A binder for this site on the antitoxin HicB from Chromatiales had to suit two kinds of chemistry at once. Greasy leucine, valine and tryptophan side chains lay close to aspartates, whose charges are costly to bury without a polar partner. The starting binder was a 121-residue nanobody, numbered here sequentially and not by an antibody scheme. All structures and binding outcomes below were computed predictions, not measurements.

Target sequence: MNVNCYIYQITWSPEDDAYLGRCVEFPALSWLASTPEEALLGIRQVIADVIADLEINAESIPEPVDKKHYCKAA

Starting nanobody: EVQLVESGGGLVQAGGFLRLSCELRGSSFRYSYMAWFRQAPGKEREFVAGMSFRAYYAEFVKGRFTISRDNAKSTVYLQMSSLKPEDTAIYFCARSYGNRYSPDPSSYDYWGRGTQVTVSS

Predicted starting complex, target first:
Amino acid sequence: MNVNCYIYQITWSPEDDAYLGRCVEFPALSWLASTPEEALLGIRQVIADVIADLEINAESIPEPVDKKHYCKAA
Amino acid sequence: EVQLVESGGGLVQAGGFLRLSCELRGSSFRYSYMAWFRQAPGKEREFVAGMSFRAYYAEFVKGRFTISRDNAKSTVYLQMSSLKPEDTAIYFCARSYGNRYSPDPSSYDYWGRGTQVTVSS
């Protein structure tokens, strides 16, 4: 699964005084970092790790919701 | 598989110190939120300290404990000092795939078996 096909959102979190990386397809997951670049890299790596666990356990993996706009055509 | 291995617990007298360790195996340590919880007999599991890019502490810690990490060893530490009998509990290491700080145990995906800390008066 290409994690770059998911929808990522990077926002400032006043509560955490940090940048928050989130992914639409995995709403329970997030990553805080001191820069927006690090927040994006972090949430991508979190998603990759979760996908690896799901594959090992033969569980379903969330499909990208907008491949047309976020994924190079297959 | 993801595995958390705690160590460093034991019996110590009040006012003493201990260093707990927790090694993460089978997953990326760099992008993990690591936390320590504790559970005393007859009580609910409670948050002690957590670490992402910065450290978070429960109010009862009051500067007595320090959480730290060593990325080369994939290990998070809890340095405990000025220990009190009320700190007696099983200490659990917990990992989240990058959730924000949370005192709620249900926010964590993986747990160690725990290490006993006993503080005598």
């Amino acid at each position: 699964m290409n994690v770059n096909c998911y929808i990522y959102q990077i926002t400032w979190s006043p509560e955490d005084d940090a940048y928050l990386g989130r992914c639409v397809e995995f709403p329970a997951l997030s990553w805080l970092a001191s820069t927006p670049e690090e927040a994006l890299l972090g949430i991508r790596q979190v998603i990759a790790d979760v996908i690896a666990d799901l594959e090992i356990n033969a569980e379903s993996i969330p499909e990208p919701v907008d491949k047309k706009h976020y994924c190079k055509a297959a | 598989e993801v595995q958390l291995v705690e160590s460093g617990g034991g019996l110590v007298q009040a006012g003493g110190f201990l260093r707990l360790s927790c090694e993460l195996r089978g997953s990326s340590f760099r992008y993990s939120y690591m936390a320590w919880f504790r559970q005393a007999p007859g009580k609910e599991r409670e948050f002690v300290a957590g670490m992402s890019f910065r450290a978070y502490y429960a109010e009862f810690v009051k500067g007595r404990f320090t959480i730290s990490r060593d990325n080369a060893k994939s290990t998070v530490y809890l340095q405990m000092s000025s220990l009190k009998p009320e700190d007696t509990a099983i200490y659990f290491c917990a990992r989240s795939y990058g959730n924000r700080y949370s005192p709620d145990p249900s926010s964590y995906d993986y747990w160690g078996r725990g290490t006993q800390v006993t503080v005598s008066s």

Each design was built on the parent, meaning the best design so far, and compared with it.

The first design combined p.Arg54Lys in CDR2 with p.Arg100Asn in CDR3. The binder's Arg54 had hydrogen-bonded to the backbone of target Asp16. Arg100 had formed a salt bridge with that aspartate, hydrogen-bonded to Ser13 and rested against Leu20 and Leu32. The predicted verdict was essentially unchanged binding, so the parent stayed. Lys54 kept the backbone bond, while Asn100 touched target Leu32 and hydrogen-bonded to Ser30, perhaps offsetting the lost salt bridge.

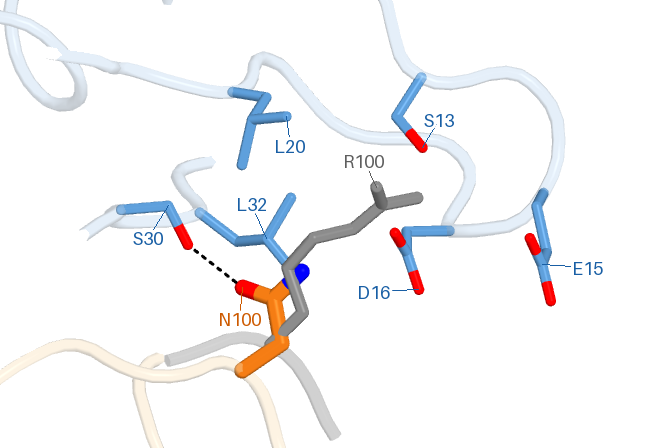
The p.Arg100Asn substitution near target Ser13, Asp16, Ser30 and Leu32, with the old side chain gray, the new one orange and target residues blue. In every panel, a dashed line is a polar contact in that particular model; the discussion ignores those that don't recur across predictions.

Next came p.Tyr97Glu in CDR3. The tyrosine had lain against Asp49, Val50 and Asp53 on a target helix and hydrogen-bonded to Asp53. For this variant, binding probably deteriorated. It could not be placed reliably on the target, plausibly because glutamate removed the ring and brought negative charge toward the aspartates.

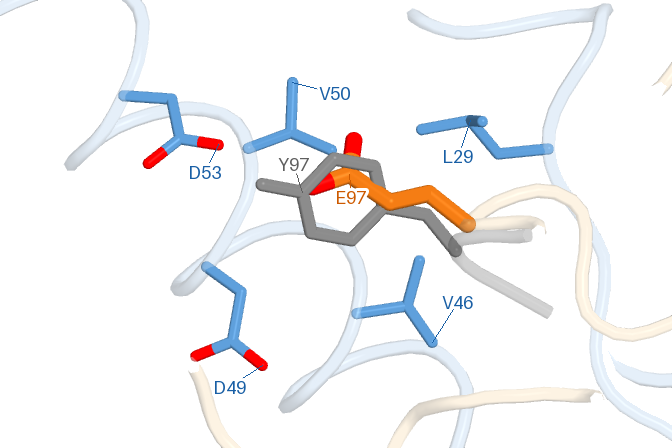
The p.Tyr97Glu variant laid onto the parent's pose, beside target Asp49, Val50 and Asp53.

The p.Gly98Leu substitution altered the neighboring binder residue, whose backbone had hydrogen-bonded to target Ser30. It was likely a setback, and no dependable pose emerged. Glycine permits close approach and unusual backbone angles, either of which leucine may have prevented.

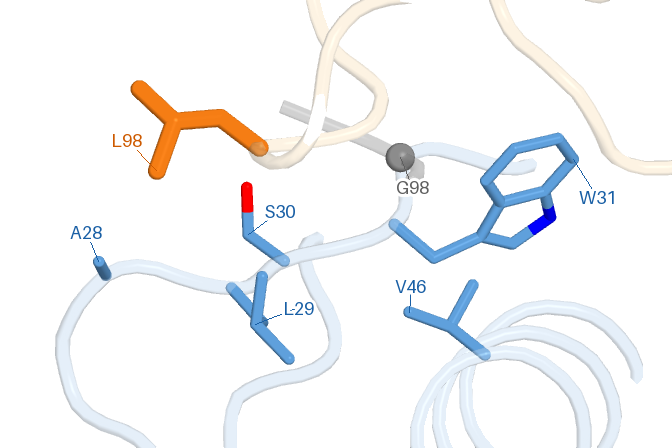
The p.Gly98Leu variant laid onto the parent's pose, near target Leu29, Ser30 and Trp31.

With p.Tyr97Thr, a small, neutral residue replaced the ring that covered target Asp49, Val50 and Asp53. The computed outcome, relative to the parent, was a loss, with the binding mode uncertain. Charge repulsion could not explain this one, which suggested that the tyrosine's size and reach mattered: threonine has a hydroxyl, but holds it close to the backbone.

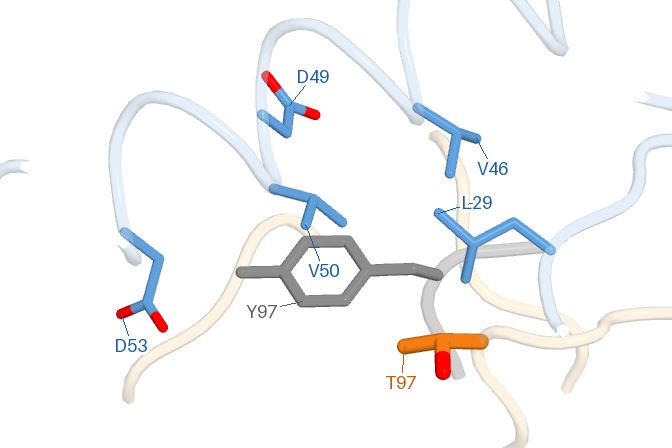
The p.Tyr97Thr substitution beside target Asp49, Val50 and Asp53.

Another design paired p.Arg54Lys with p.Tyr97Glu, changing the binder's contacts with the target's Asp16 backbone and the helix around Asp53. After these substitutions, the binder was predicted to hold on more loosely than the parent. Its position was unresolved, as with Glu97 alone, so the lysine apparently offered no rescue.

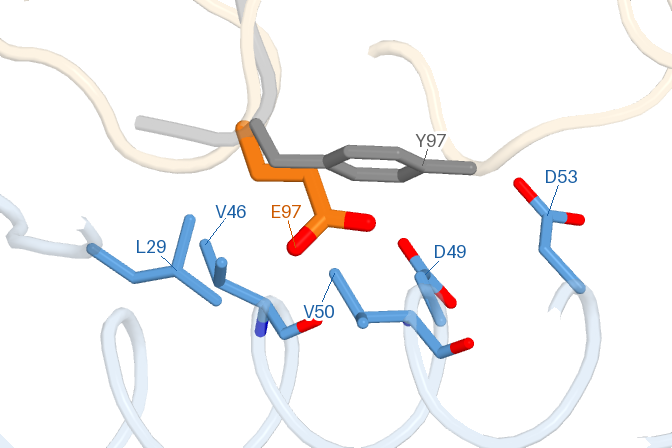
The p.Tyr97Glu substitution, with the variant laid onto the parent's pose, near target Asp49, Val50 and Asp53.

The p.Arg100Phe substitution put an aromatic ring where arginine had contacted target Ser13, Asp16, Leu20 and Leu32. When it went into the binder, predicted affinity fell, and no convincing complex formed in the model. Phenylalanine might have suited the leucines, but it is rigid and its side chain cannot make the hydrogen bonds available to arginine or asparagine.

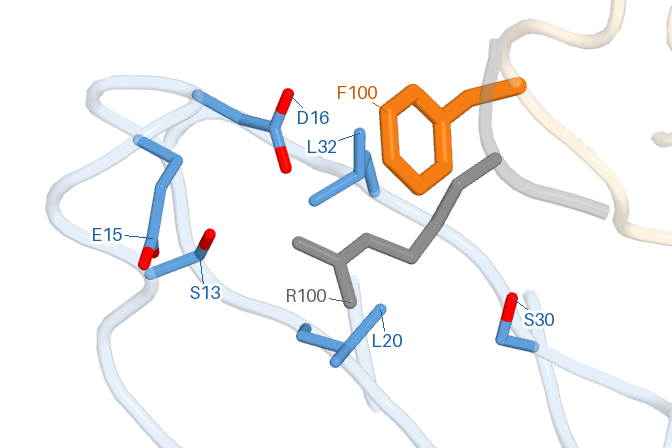
The p.Arg100Phe substitution among target Ser13, Asp16, Leu20 and Leu32.

In p.Arg100Gln, an amide replaced the same arginine and its salt bridge to target Asp16. The modeled verdict was roughly unchanged binding, and the parent was retained. Gln100 leaned on target Ser30 and hydrogen-bonded to it. As with asparagine, a polar group that found a partner seemed sufficient, even without positive charge.

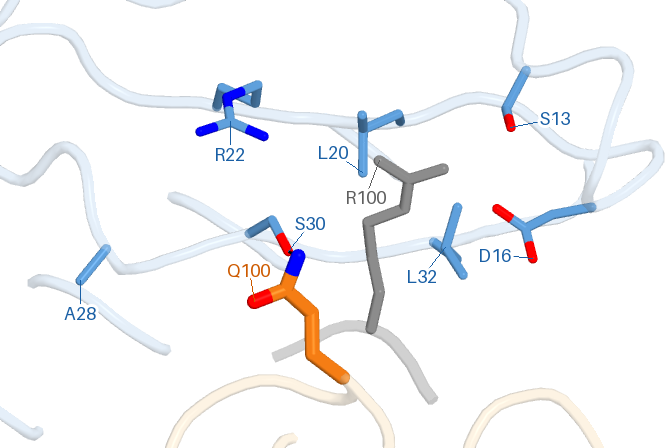
The p.Arg100Gln substitution near target Asp16, Leu20, Ser30 and Leu32.

The next design joined p.Ser27Gly and p.Ser28Tyr in CDR1 with p.Tyr97Phe. Both serines had grazed target Asp49, Ser28 also brushed Gln45, and Tyr97 had supplied its ring and its bond to Asp53. For this variant, binding probably weakened, and its pose was in doubt. Losing the tyrosine hydroxyl was one possible cause, but a looser or more crowded CDR1 could not be excluded.

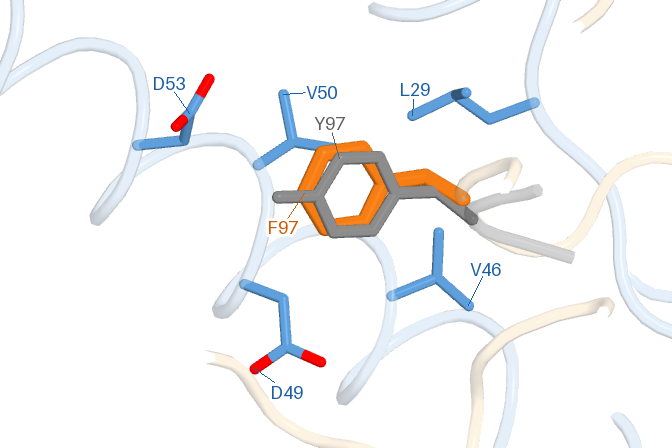
The p.Tyr97Phe substitution beside target Asp49, Val50 and Asp53.

The substitutions p.Ser32Tyr, p.Phe53Leu and p.Gly98Ile spanned all three CDRs. The binder's Ser32 had only skimmed target Trp31, Phe53 had sat against Ala18, Leu32 and Ala33, and Gly98 had bonded to Ser30. The combination was likely a step backward and gave no trustworthy pose. Bulk at position 98 was again a suspect, although the effects could not be separated.

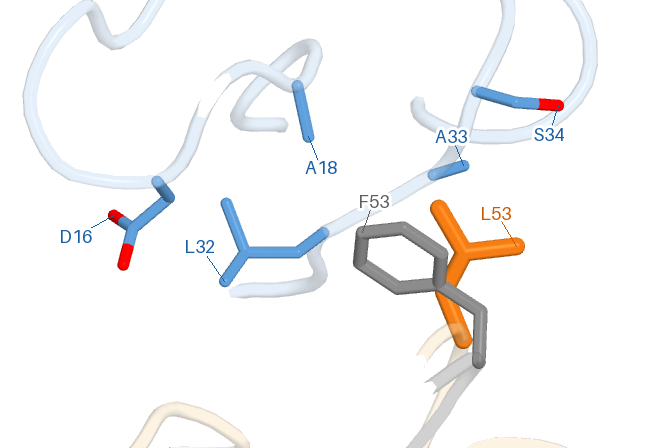
The p.Phe53Leu substitution near target Ala18, Leu32 and Ala33.

Then came p.Ser28Gln, p.Tyr56Asn and p.Tyr110Asp. The binder's Ser28 had made glancing contact with target Gln45 and Asp49, as had Tyr56 with Asp16 and Leu32, while Tyr110 had hydrogen-bonded to Asp53. The predicted outcome was a gain, and this design became the parent. Gln28 lay against Gln45 and Asp49 and hydrogen-bonded to the latter, whereas Asn56 and Asp110 made no lasting target contact. Elsewhere, binder Tyr31 gained a hydrogen bond to target Glu38, and binder Ser52 met target Trp31. Glutamine's longer reach may have helped, but no substitution was tested alone.

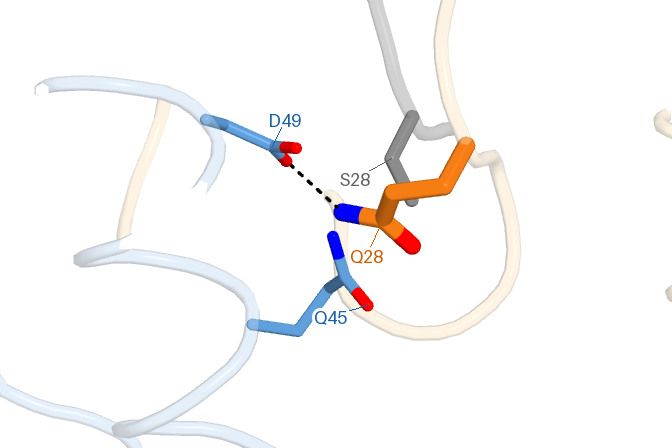
The p.Ser28Gln substitution beside target Gln45 and Asp49.

The p.Phe53Trp substitution enlarged the CDR2 ring, which in this parent rested on target Ala18, Leu32, Ala33 and Ser34. Afterward, the binder was expected to hold on far more loosely, and no reliable pose was found. The patch may have had no room for the larger indole.

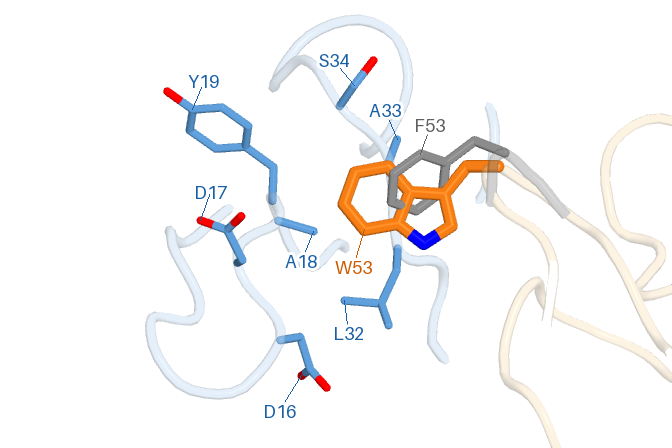
The p.Phe53Trp variant laid onto the parent's pose, near target Ala18, Leu32, Ala33 and Ser34.

In CDR1, p.Arg30Glu was combined with p.Tyr31Arg. Arg30 had only brushed target Trp31 and Glu38. Tyr31 had covered target Trp31, Glu38, Leu41, Gly42 and Gln45, hydrogen-bonding to Glu38. When the pair went in, predicted affinity rose sharply, and both substitutions were carried forward. Glu30 had no stable contact, but Arg31 lay along target Trp31, Gln45 and Val46 and formed a salt bridge with Asp49. Binder Ser27 gained a hydrogen bond to target Asp53, while Gln28 lost its Gln45 contact and its bond to Asp49, and Ser52 left Trp31. Arginine plausibly met both demands of the site, with a hydrocarbon stem for packing and a charged tip for the aspartate, though Glu30 may also have contributed.

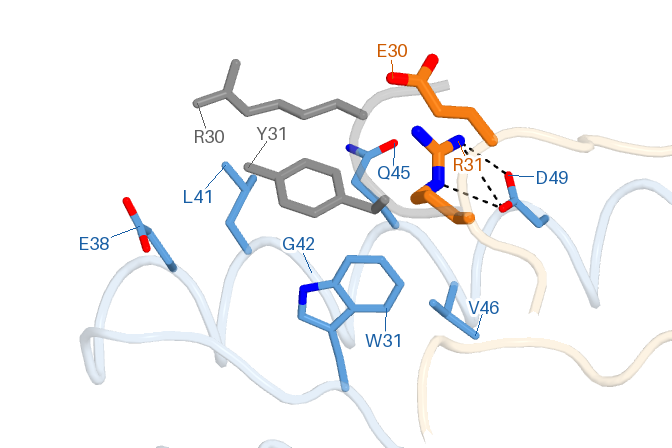
The p.Tyr31Arg and p.Arg30Glu substitutions near target Trp31, Glu38, Gln45, Val46 and Asp49.

The following design carried p.Arg31Phe, p.Tyr97Ser and p.Arg100Pro. The binder's Arg31 had paired with target Asp49, and Tyr97 had covered the same helix. Arg100 had paired with Asp16 and touched Leu20 and Leu32, though close to the like charge of target Arg22. The computed verdict was greatly reduced binding, without a credible pose. Salt bridges and ring packing were removed together, and proline may have distorted CDR3, so no single cause stood out.

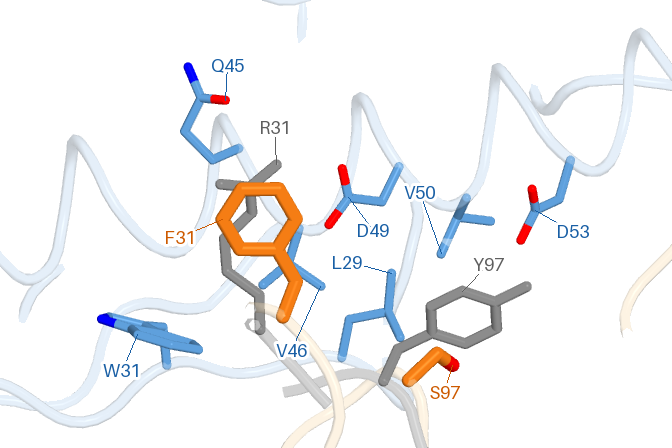
The p.Tyr97Ser and p.Arg31Phe variant laid onto the parent's pose, near target Trp31, Asp49, Val50 and Asp53.

Next, p.Arg31Tyr was paired with p.Asn99Phe. Arg31 had bridged to target Asp49, while Asn99 in CDR3 had nestled against target Trp31 and Leu32 and hydrogen-bonded to the Leu32 backbone. For this variant, binding probably deteriorated severely, and its placement was uncertain. Each substitution removed a polar interaction, so either could have been responsible.

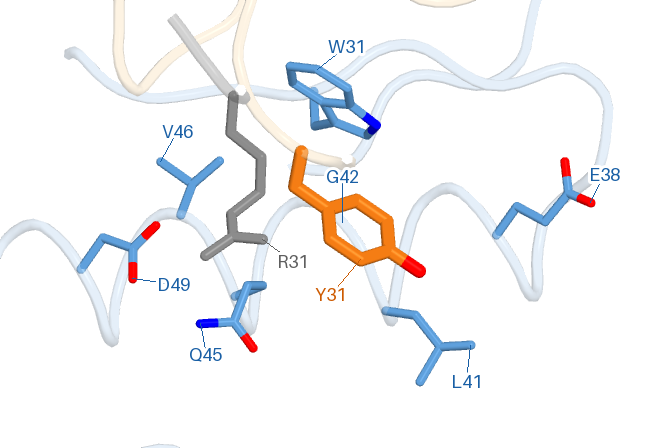
The p.Arg31Tyr substitution near target Trp31, Glu38, Gln45 and Asp49.

Another design brought together p.Gln28Asn, p.Arg31Met and p.Arg100Tyr. The binder's Gln28 had touched target Asp49, and the arginines had formed salt bridges with Asp49 and Asp16, respectively. This was likely a major setback, with no well-defined complex. Methionine offered arginine's flexibility without its charge, but a ring at position 100 had already been unfavorable, leaving the cause ambiguous.

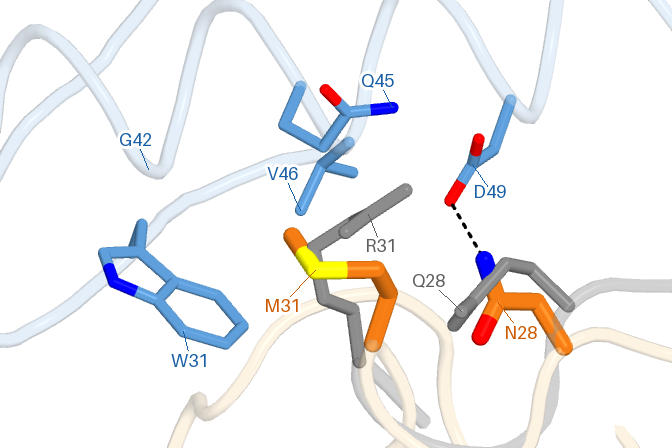
The p.Arg31Met and p.Gln28Asn substitutions near target Trp31, Gln45, Val46 and Asp49.

On its own, p.Asn99Phe replaced the amide that sat against target Trp31 and bonded to the Leu32 backbone. The predicted outcome was a large loss, again without a dependable pose. Despite the hydrophobic neighbors, the position seemed to need a compact hydrogen-bonding side chain. This substitution could thus have accounted for the earlier loss with p.Arg31Tyr, which said little about position 31 itself.

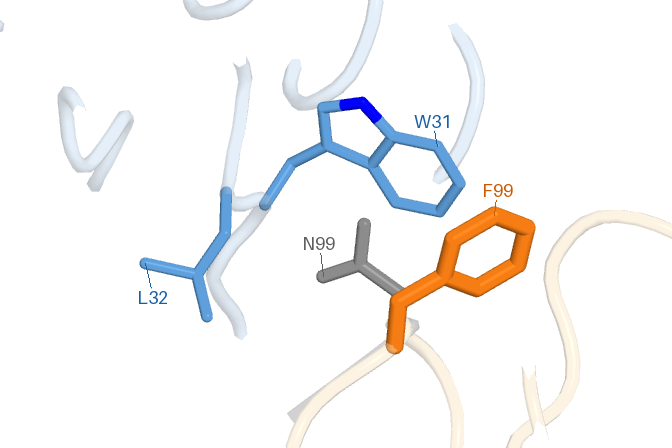
The p.Asn99Phe variant laid onto the parent's pose, beside target Trp31 and Leu32.

The p.Gly26His substitution changed a CDR1 residue that had only grazed target Asp53. Afterward, the binder was predicted to hold on more tightly, and this design became the parent. His26 was just as marginal to the interface, so the contacts did not explain the gain.

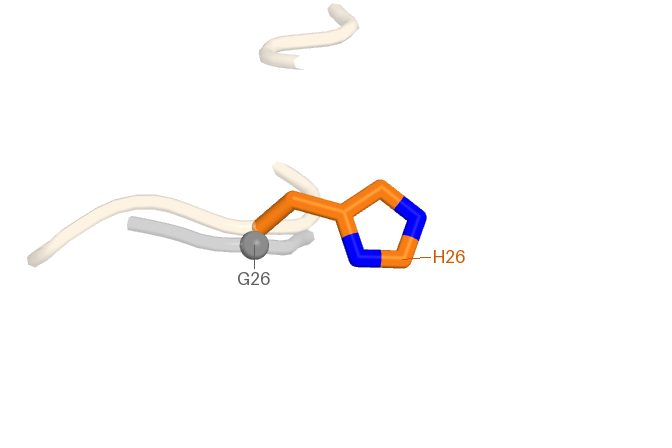
The p.Gly26His substitution, with no target residue close enough to be drawn.

With p.Arg95Gln, a neutral amide replaced the CDR3 arginine that formed a salt bridge with target Asp53. When it went in, predicted affinity fell steeply, so the parent was kept. Gln95 made no sustained target contact. Binder Ser27 also lost its bond to Asp53, and Tyr97 lost contact with target Leu29, suggesting that the salt bridge had steadied the surrounding interface.

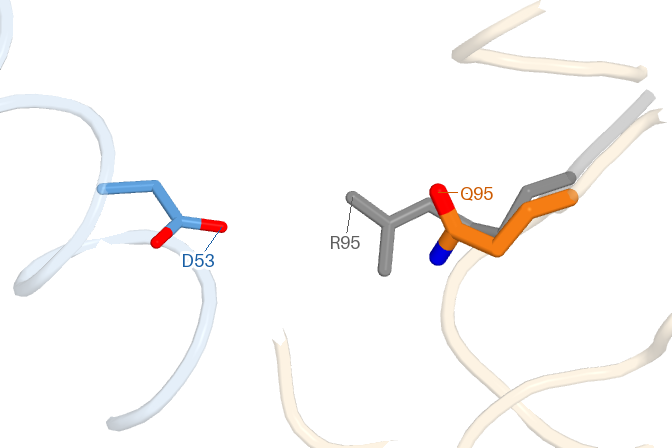
The p.Arg95Gln substitution and target Asp53.

The best design overall carried p.Gly26His, p.Ser28Gln, p.Arg30Glu, p.Tyr31Arg, p.Tyr56Asn and p.Tyr110Asp. It was predicted to bind far better than the starting nanobody, with a confidently modeled interface.

Final nanobody: EVQLVESGGGLVQAGGFLRLSCELRHSQFERSYMAWFRQAPGKEREFVAGMSFRANYAEFVKGRFTISRDNAKSTVYLQMSSLKPEDTAIYFCARSYGNRYSPDPSSYDDWGRGTQVTVSS

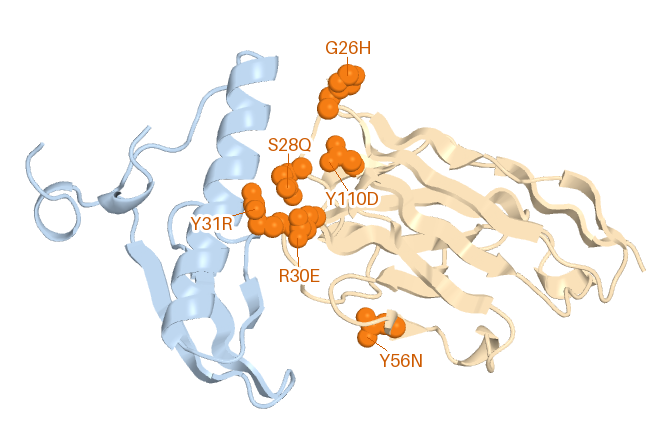
The whole final complex, with the target pale blue, the binder pale orange and side chains that differ from the start as orange spheres.

The predictions favored a binder that met the target's helical aspartates with positive charge and hydrogen bonds. Binder Arg95 paired with target Asp53, supported by Ser27, and Arg31 paired with Asp49 while packing on Trp31 and Gln45, with Gln28 also against Asp49. The evidence was more direct for Arg95, since position 31 was never changed alone. They also favored tyrosine at binder position 97, covering target Leu29, Asp49, Val50 and Asp53, and a compact amide at 99 for the Leu32 backbone. Position 100 accepted arginine or, in the starting background, a neutral amide. Histidine was preferred to glycine at 26, for unclear reasons.

The changes to avoid, by these predictions, were removing the charge at binder position 95, putting a small or acidic residue at 97, adding bulk to Gly98 or Phe53, and placing phenylalanine at 99 or 100. A nearby hydrophobic surface was not reason enough to add a greasy side chain, particularly where it displaced a polar partner of the target.